Client: The target is a TIGR03067 domain-containing protein from Opitutaceae: MTESVSIEGRWQMLRGELAGEAAPELVARQSTIEFLAGRYQAIFGGQVVDRGAFELEGAAESAALTLHGHVGPNAGCTIPCVYQLRGDRLRVCYGLDGVRPTEFSTSTQHRRYLVTYRRLLA

The starting nanobody, numbered sequentially along its chain, is: QVKLEESGGGSVQAGGSLRLSCAASGHTSSFYDMGWFRQVPGKEREGVARILLRSGRTWYADSVRDRFTISQDNAKNTVYLQMNSLKLEDTAIYYCTLRTLKLGGGLGSTAVWGQGTQVTVSS

Computed backbone of the complex, before any changes:
Amino acid sequence: MTESVSIEGRWQMLRGELAGEAAPELVARQSTIEFLAGRYQAIFGGQVVDRGAFELEGAAESAALTLHGHVGPNAGCTIPCVYQLRGDRLRVCYGLDGVRPTEFSTSTQHRRYLVTYRRLLA
Amino acid sequence: QVKLEESGGGSVQAGGSLRLSCAASGHTSSFYDMGWFRQVPGKEREGVARILLRSGRTWYADSVRDRFTISQDNAKNTVYLQMNSLKLEDTAIYYCTLRTLKLGGGLGSTAVWGQGTQVTVSS
Repeated sequence: MTESVSIEGRWQMLRGELAGEAAPELVARQSTIEFLAGRYQAIFGGQVVDRGAFELEGAAESAALTLHGHVGPNAGCTIPCVYQLRGDRLRVCYGLDGVRPTEFSTSTQHRRYLVTYRRLLA
Repeated sequence: QVKLEESGGGSVQAGGSLRLSCAASGHTSSFYDMGWFRQVPGKEREGVARILLRSGRTWYADSVRDRFTISQDNAKNTVYLQMNSLKLEDTAIYYCTLRTLKLGGGLGSTAVWGQGTQVTVSS
């Protein structure tokens, strides 16, 4: 019956790509993101490198995520994203050019960051 | 290595104008957007204006909308901030920023900051 699935929690990057370039495994292993109480924190190498607020909008099949950066390289920026959440897996496509992605893909022409995460158990 | 050169700051009376400029050099293929933050001592940095270098799309803080204009010269990787109708509260250190795409950065990005340029508005 119900799949009461929340984006909240800590997420370990499994794989990702930025503007068509795949992330090396060493980068992936050092990258996590946390969503909690309307705030996000991106962590690299054990250090918070980006943080801010987040908002969710839309139905389960078409889910929008919007980040509002406060500290880090995206401070003062709004990042419109789309996400898919299934069990312990989360995919996020971050629209780094300020345009919400319409698909989960990147290329040299579409400056997006596409990440697949696995939930970390506390 | 990416470097930012800032210029154009100074003192001006309220109601006056100043123009800031910021030139970026380095590995330009990763350049994404440029803009300004400002900081009043004792307060957090505040975003002022940004421009996406590829599309020319702009963003402004509400406090400066309609008074400040950000623009670019694509050939020189330089952005300009035209500041009109300056107010006492615009007094701050203005920092040029450049965001680049980078794996291992914060959400696929990293930022380079200029040294800061003082803007002082007096009555």

Consultant: All structures and binding changes here come from computer prediction, not laboratory measurement.

Client: Does Lys102Phe in the binder's CDR3 reduce binding?

Consultant: Yes, it is predicted to. Lys102 only grazes target Leu18, and phenylalanine leaves the complex without a reliable placement. So faint a contact doesn't explain the loss.

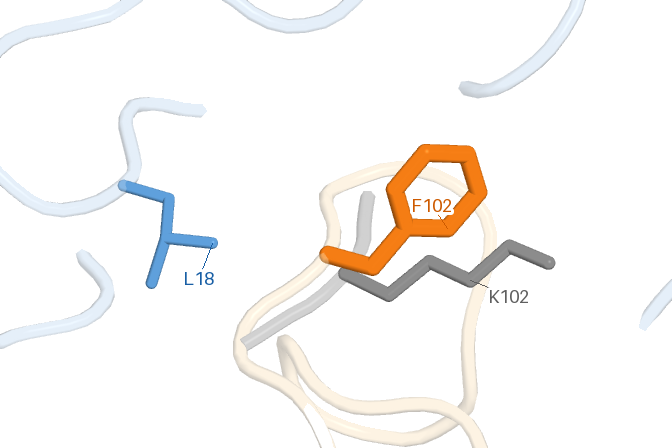
Lys102Phe near target Leu18, with the old side chain gray, the new one orange and target residues blue. These views use one predicted model apiece and draw its polar contacts as dashes; the text counts only contacts that most of the models share.

Client: Any binding benefit from Leu52Arg in CDR2 with Lys102Met and Gly108Pro in CDR3?

Consultant: None. They're a large predicted liability, with no dependable binding geometry. Originally, Leu52 brushes target Asp97, Lys102 brushes Leu18, and Gly108 skims Leu18, Leu96 and Tyr113. Proline could restrict a bend that glycine allows, but no replacement can be singled out.

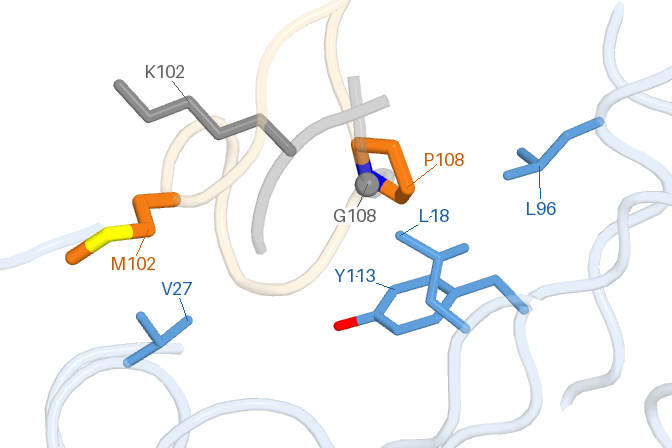
Gly108Pro and Lys102Met with target Leu18, Val27, Leu96 and Tyr113.

Client: What are Leu52Asn, Gly104Ser and Leu107Lys likely to do to binding?

Consultant: Likely diminish it greatly, and the arrangement becomes uncertain. Leu52 and CDR3's Gly104 touch the target only lightly, whereas Leu107 nestles against target Tyr40, Ala42, Asp50 and Tyr94. Burying a charge in that largely hydrophobic pocket is a plausible cost, though it isn't tested alone.

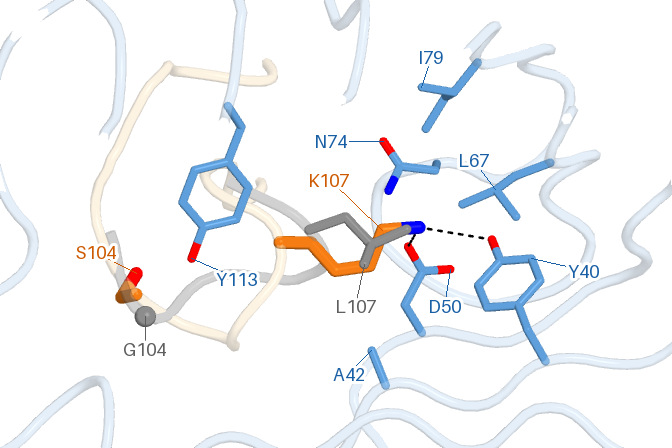
Leu107Lys and Gly104Ser with target residues including Tyr40, Ala42 and Asp50.

Client: Does Arg99Ser in CDR3 reduce binding?

Consultant: Yes, sharply, in the prediction. Arg99 lies against target Pro73 and Cys77 and hydrogen-bonds to Asn74. The serine variant finds no convincing fit, perhaps because so small a side chain cannot cover that surface.

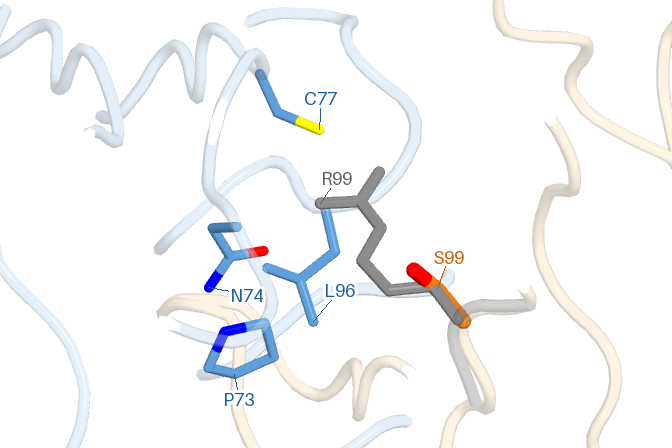
Arg99Ser laid onto the earlier design's pose, with target Pro73, Asn74, Cys77 and Leu96.

Client: Any binding benefit from Lys102Tyr?

Consultant: None. It's a major predicted liability here. As with phenylalanine, a marginal contact with target Leu18 gives way to an uncertain complex, for no evident reason.

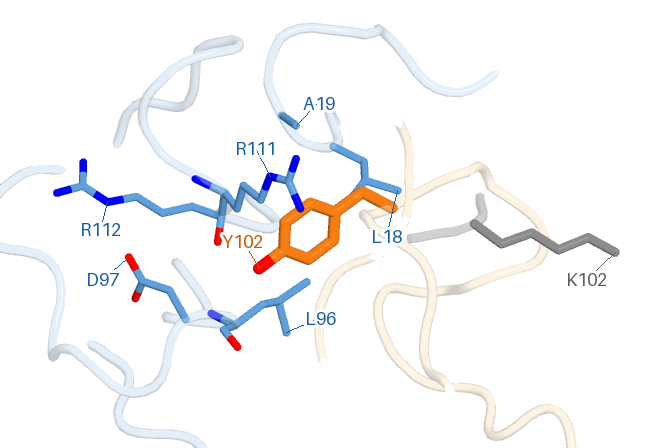
Lys102Tyr laid onto the earlier design's pose, with target residues including Leu18, Ala19 and Arg111.

Client: What's Leu101Thr in CDR3 likely to do to binding?

Consultant: Likely diminish it. Leu101 rests against target Leu18 and Arg111, which the shorter, more polar threonine hardly reaches. Binder Phe31 also loses its backbone hydrogen bond to Arg111. New contacts, including a salt bridge from binder Glu44 to target Arg51, apparently don't compensate. The starting design remains the current lead.

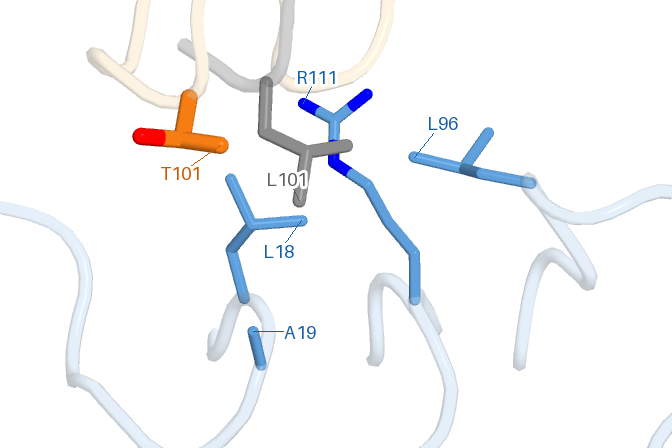
Leu101Thr with target Leu18, Ala19, Leu96 and Arg111.

Client: Does Leu103His in CDR3 reduce binding?

Consultant: No, it increases predicted binding, and this variant becomes the current lead. Leucine contacts target Leu18, Glu21 and Ala23. Histidine keeps Leu18 and Ala23, reaches Pro24 and Val27, and hydrogen-bonds to Glu21's backbone. A flat ring with polar nitrogens seems to suit this mix of nonpolar side chains and exposed backbone.

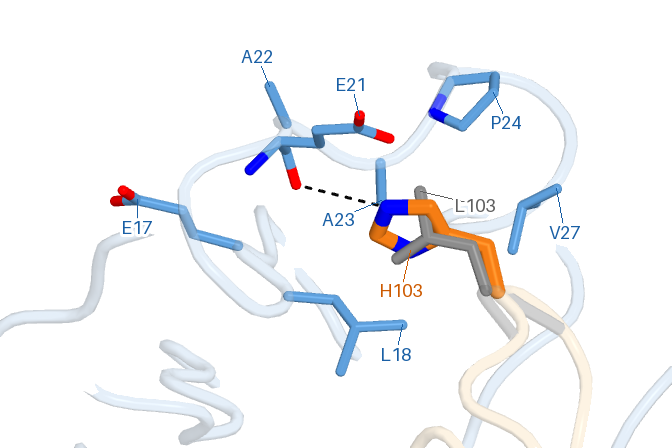
Leu103His with target residues including Leu18, Glu21, Ala23, Pro24 and Val27.

Client: Any binding benefit from Leu101Glu, Ser109Glu and Thr110Arg, all in CDR3?

Consultant: None. Predicted binding falls steeply, with no trustworthy placement. In the current lead, Leu101 meets target Leu18 and Arg111, Ser109 lies against Pro73, and Thr110 grazes that proline. Three new charges beside largely nonpolar contacts may be costly, but their effects can't be separated.

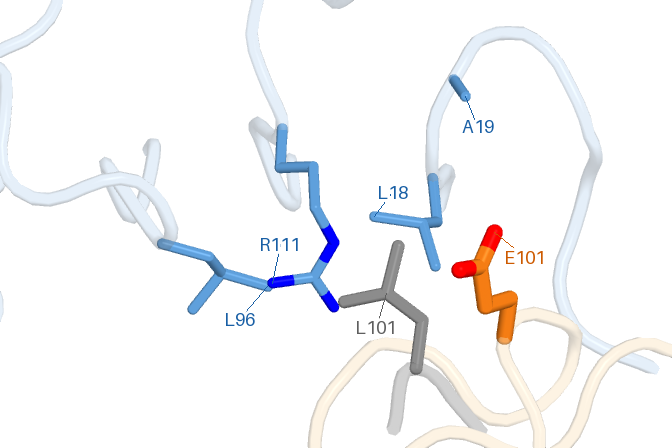
Leu101Glu with target Leu18, Ala19, Leu96 and Arg111.

Client: What's Arg99Ile likely to do to binding?

Consultant: Likely nothing, so arginine stays. It hydrogen-bonds to target Asn74 and Leu96's backbone and touches Cys77. Isoleucine instead leans on Pro73, while binder Phe31 gains contacts with target Ala19, Thr108 and Gln109. Given the serine result, bulk may matter more here than charge.

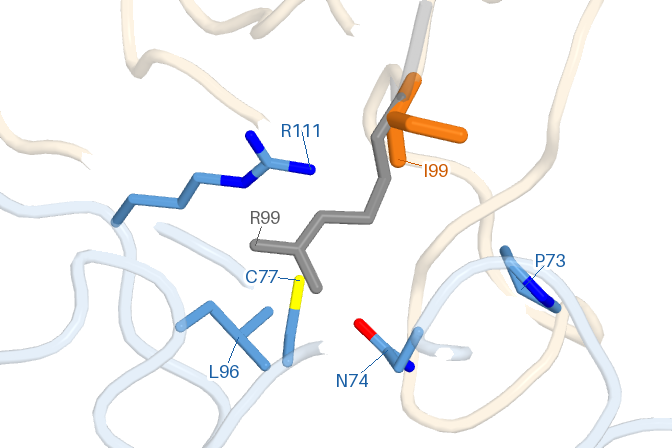
Arg99Ile with target Pro73, Asn74, Cys77, Leu96 and Arg111.

Client: Does Arg50Asn in CDR2 reduce binding?

Consultant: Yes, a large drop is predicted. Arg50 lies against target Cys77, and with asparagine the binder has no clear position. The shorter side chain probably cannot span the gap.

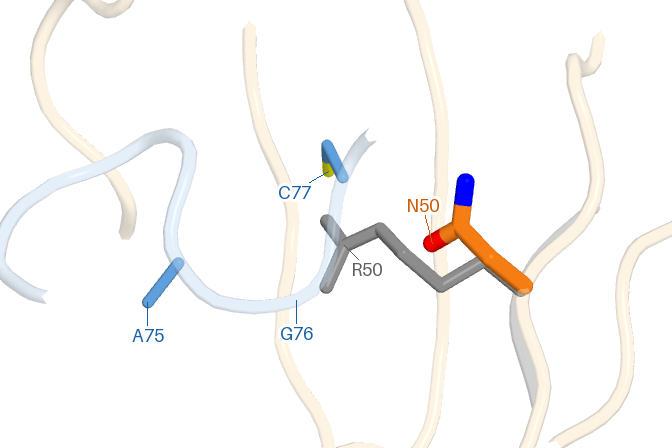
Arg50Asn laid onto the earlier design's pose, with target Ala75, Gly76 and Cys77.

Client: Any binding benefit from Gly105Trp in CDR3?

Consultant: None. It's a severe predicted liability. Gly105 just skims target Val49, and tryptophan leaves the complex poorly defined. The loop may need glycine's flexibility or lack room for a large ring.

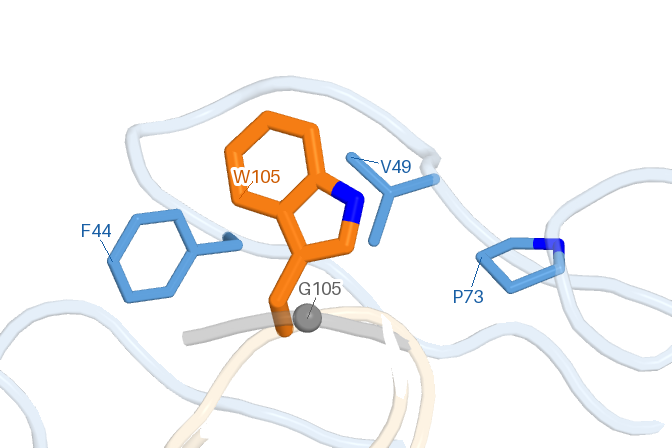
Gly105Trp with target Phe44, Val49 and Pro73.

Client: What's Tyr32Leu in CDR1 likely to do to binding?

Consultant: Likely enhance it greatly, making this the current lead. Both side chains contact target Leu96. Elsewhere, binder Arg54 gains a hydrogen bond to target Gln109's backbone, and Arg99 settles against target Asn74. His103 trades its hydrogen bond to Glu21's backbone for packing, and Ser109 leaves Pro73. The smaller leucine may let neighboring loops seat better, though the contacts don't fully explain so large a gain.

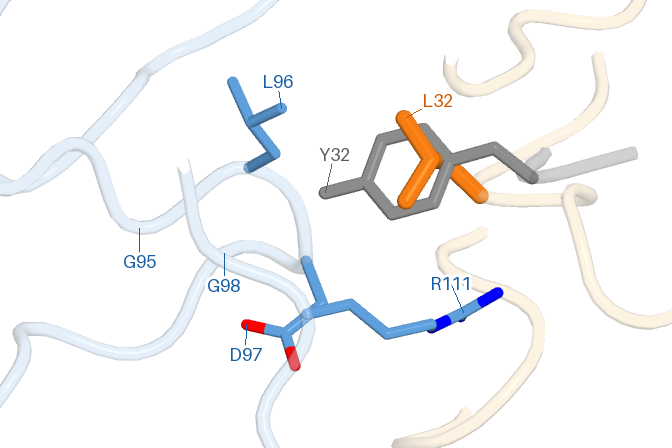
Tyr32Leu with target Gly95, Leu96, Asp97, Gly98 and Arg111.

Client: Does Asp33Ala in CDR1 reduce binding?

Consultant: No, predicted binding holds, and the replacement isn't kept. Aspartate scarcely touches target Cys77, and alanine makes no consistent contact. Binder Arg54 gains a salt bridge to target Asp97 while Leu52 loses contact with it, changes that may cancel.

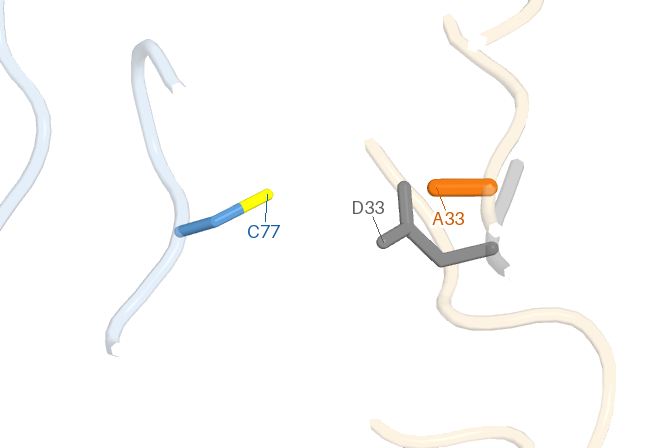
Asp33Ala with target Cys77.

Client: Any binding benefit from Lys102Thr?

Consultant: None. It's a predicted liability. Threonine brushes target Leu18 just as lysine does, so the contacts again offer no explanation.

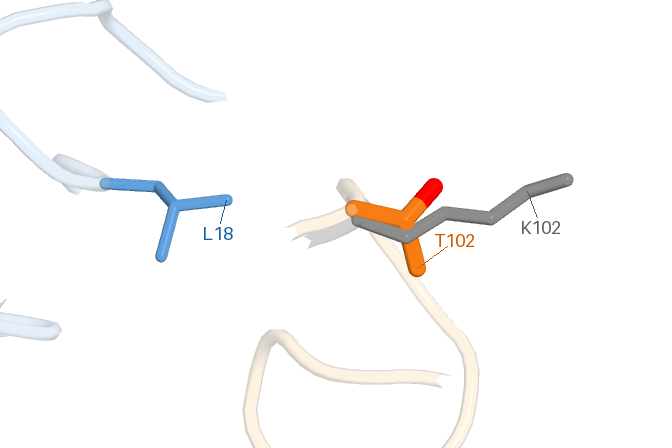
Lys102Thr with target Leu18.

Client: What's Leu52Ile likely to do to binding?

Consultant: Likely nothing, and leucine stays. These similarly sized hydrophobic residues both rest against target Asp97. An added contact between binder Leu32 and target Arg111 brings no clear advantage.

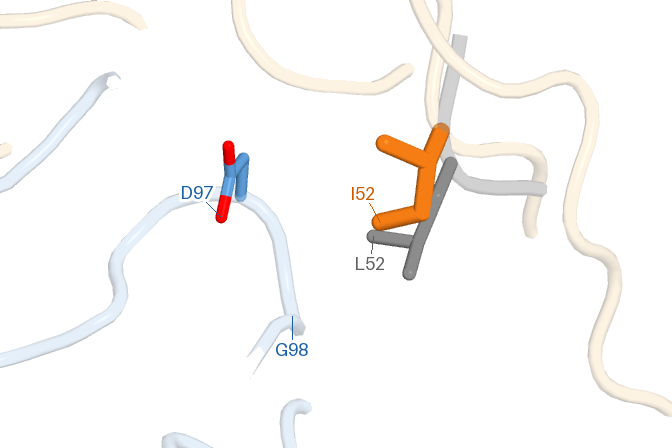
Leu52Ile with target Asp97 and Gly98.

Client: Does Arg50Thr reduce binding?

Consultant: Yes, heavily, according to the prediction. In the current lead, Arg50 hydrogen-bonds to target Ala75's backbone and contacts Cys77. Threonine loses both and only grazes Gly76. Together with asparagine, this suggests the position needs arginine's reach.

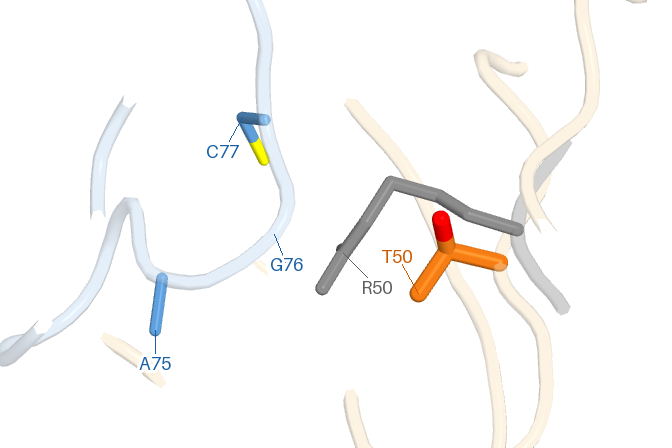
Arg50Thr with target Ala75, Gly76 and Cys77.

Client: Any binding benefit from Thr100Leu, Lys102Tyr and Ser109Ala in CDR3?

Consultant: Yes, a predicted benefit, and all three enter the current lead. Neither residue at 100 contacts the target consistently, and tyrosine, like lysine, only brushes target Leu18. Ser109 gives up a hydrogen bond to target Asn74, leaving alanine lightly touching Pro73 and Asn74. These contacts don't explain the gain, and no single replacement earns the credit. Lys102Tyr alone is harmful in the starting design, so its effect may depend on the surrounding sequence.

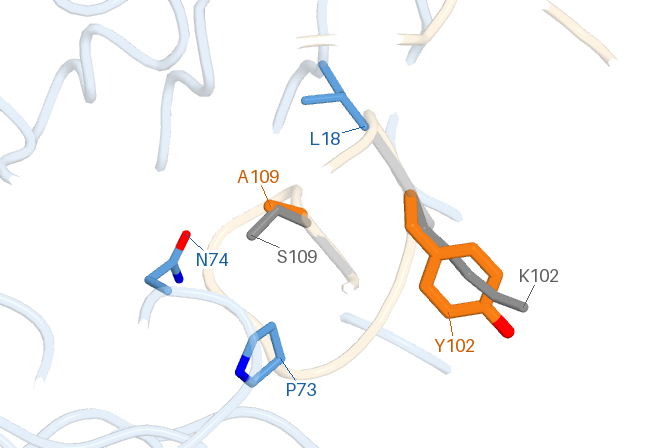
Ser109Ala and Lys102Tyr with target Leu18, Pro73 and Asn74.

Client: Which design comes out best overall?

Consultant: That one, combining Tyr32Leu, Thr100Leu, Lys102Tyr, Leu103His and Ser109Ala. It has a confidently modelled interface and is predicted to bind far better than the start: QVKLEESGGGSVQAGGSLRLSCAASGHTSSFLDMGWFRQVPGKEREGVARILLRSGRTWYADSVRDRFTISQDNAKNTVYLQMNSLKLEDTAIYYCTLRLLYHGGGLGATAVWGQGTQVTVSS

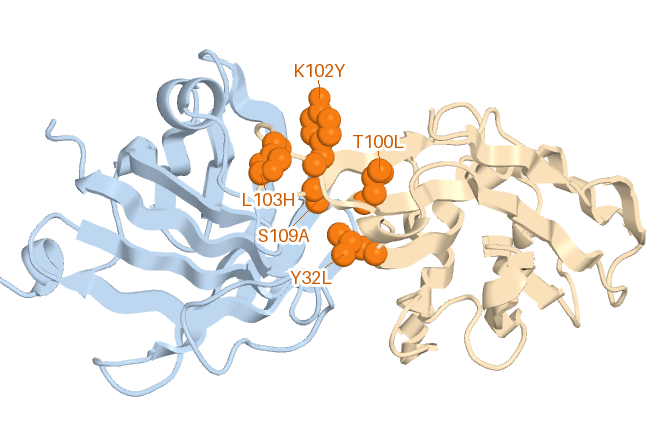
The final complex, target pale blue and binder pale orange, with side chains that differ from the start as orange spheres.

Client: What does this target want from a binder?

Consultant: The predictions favor a CDR3 that combines hydrophobic packing with a few hydrogen bonds. Leu101 covers target Leu18 and Arg111, Leu107 sits among Tyr40, Ala42 and Tyr94, and His103 offers a polar ring to the stretch around Glu21. Binder position 99 appears to need a sizeable side chain near target Pro73 and Asn74, either arginine or isoleucine.

Outside CDR3, they favor leucine over tyrosine at 32, against target Leu96, and the long Arg50 reaching Ala75 and Cys77. Leucine or isoleucine serves at 52. In the final model, binder Arg54 also pairs with target Asp97, and the backbones of Ser29 and Phe31 hydrogen-bond to target Arg111.

They disfavor shortening Arg50, serine at 99, threonine at 101 and tryptophan at 105. New charges in CDR3 look risky too, although that evidence comes only from combined replacements. Position 102 calls for caution: despite its faint contact, every lone replacement tried there lowers predicted binding, and tyrosine appears in an improved design only alongside other changes.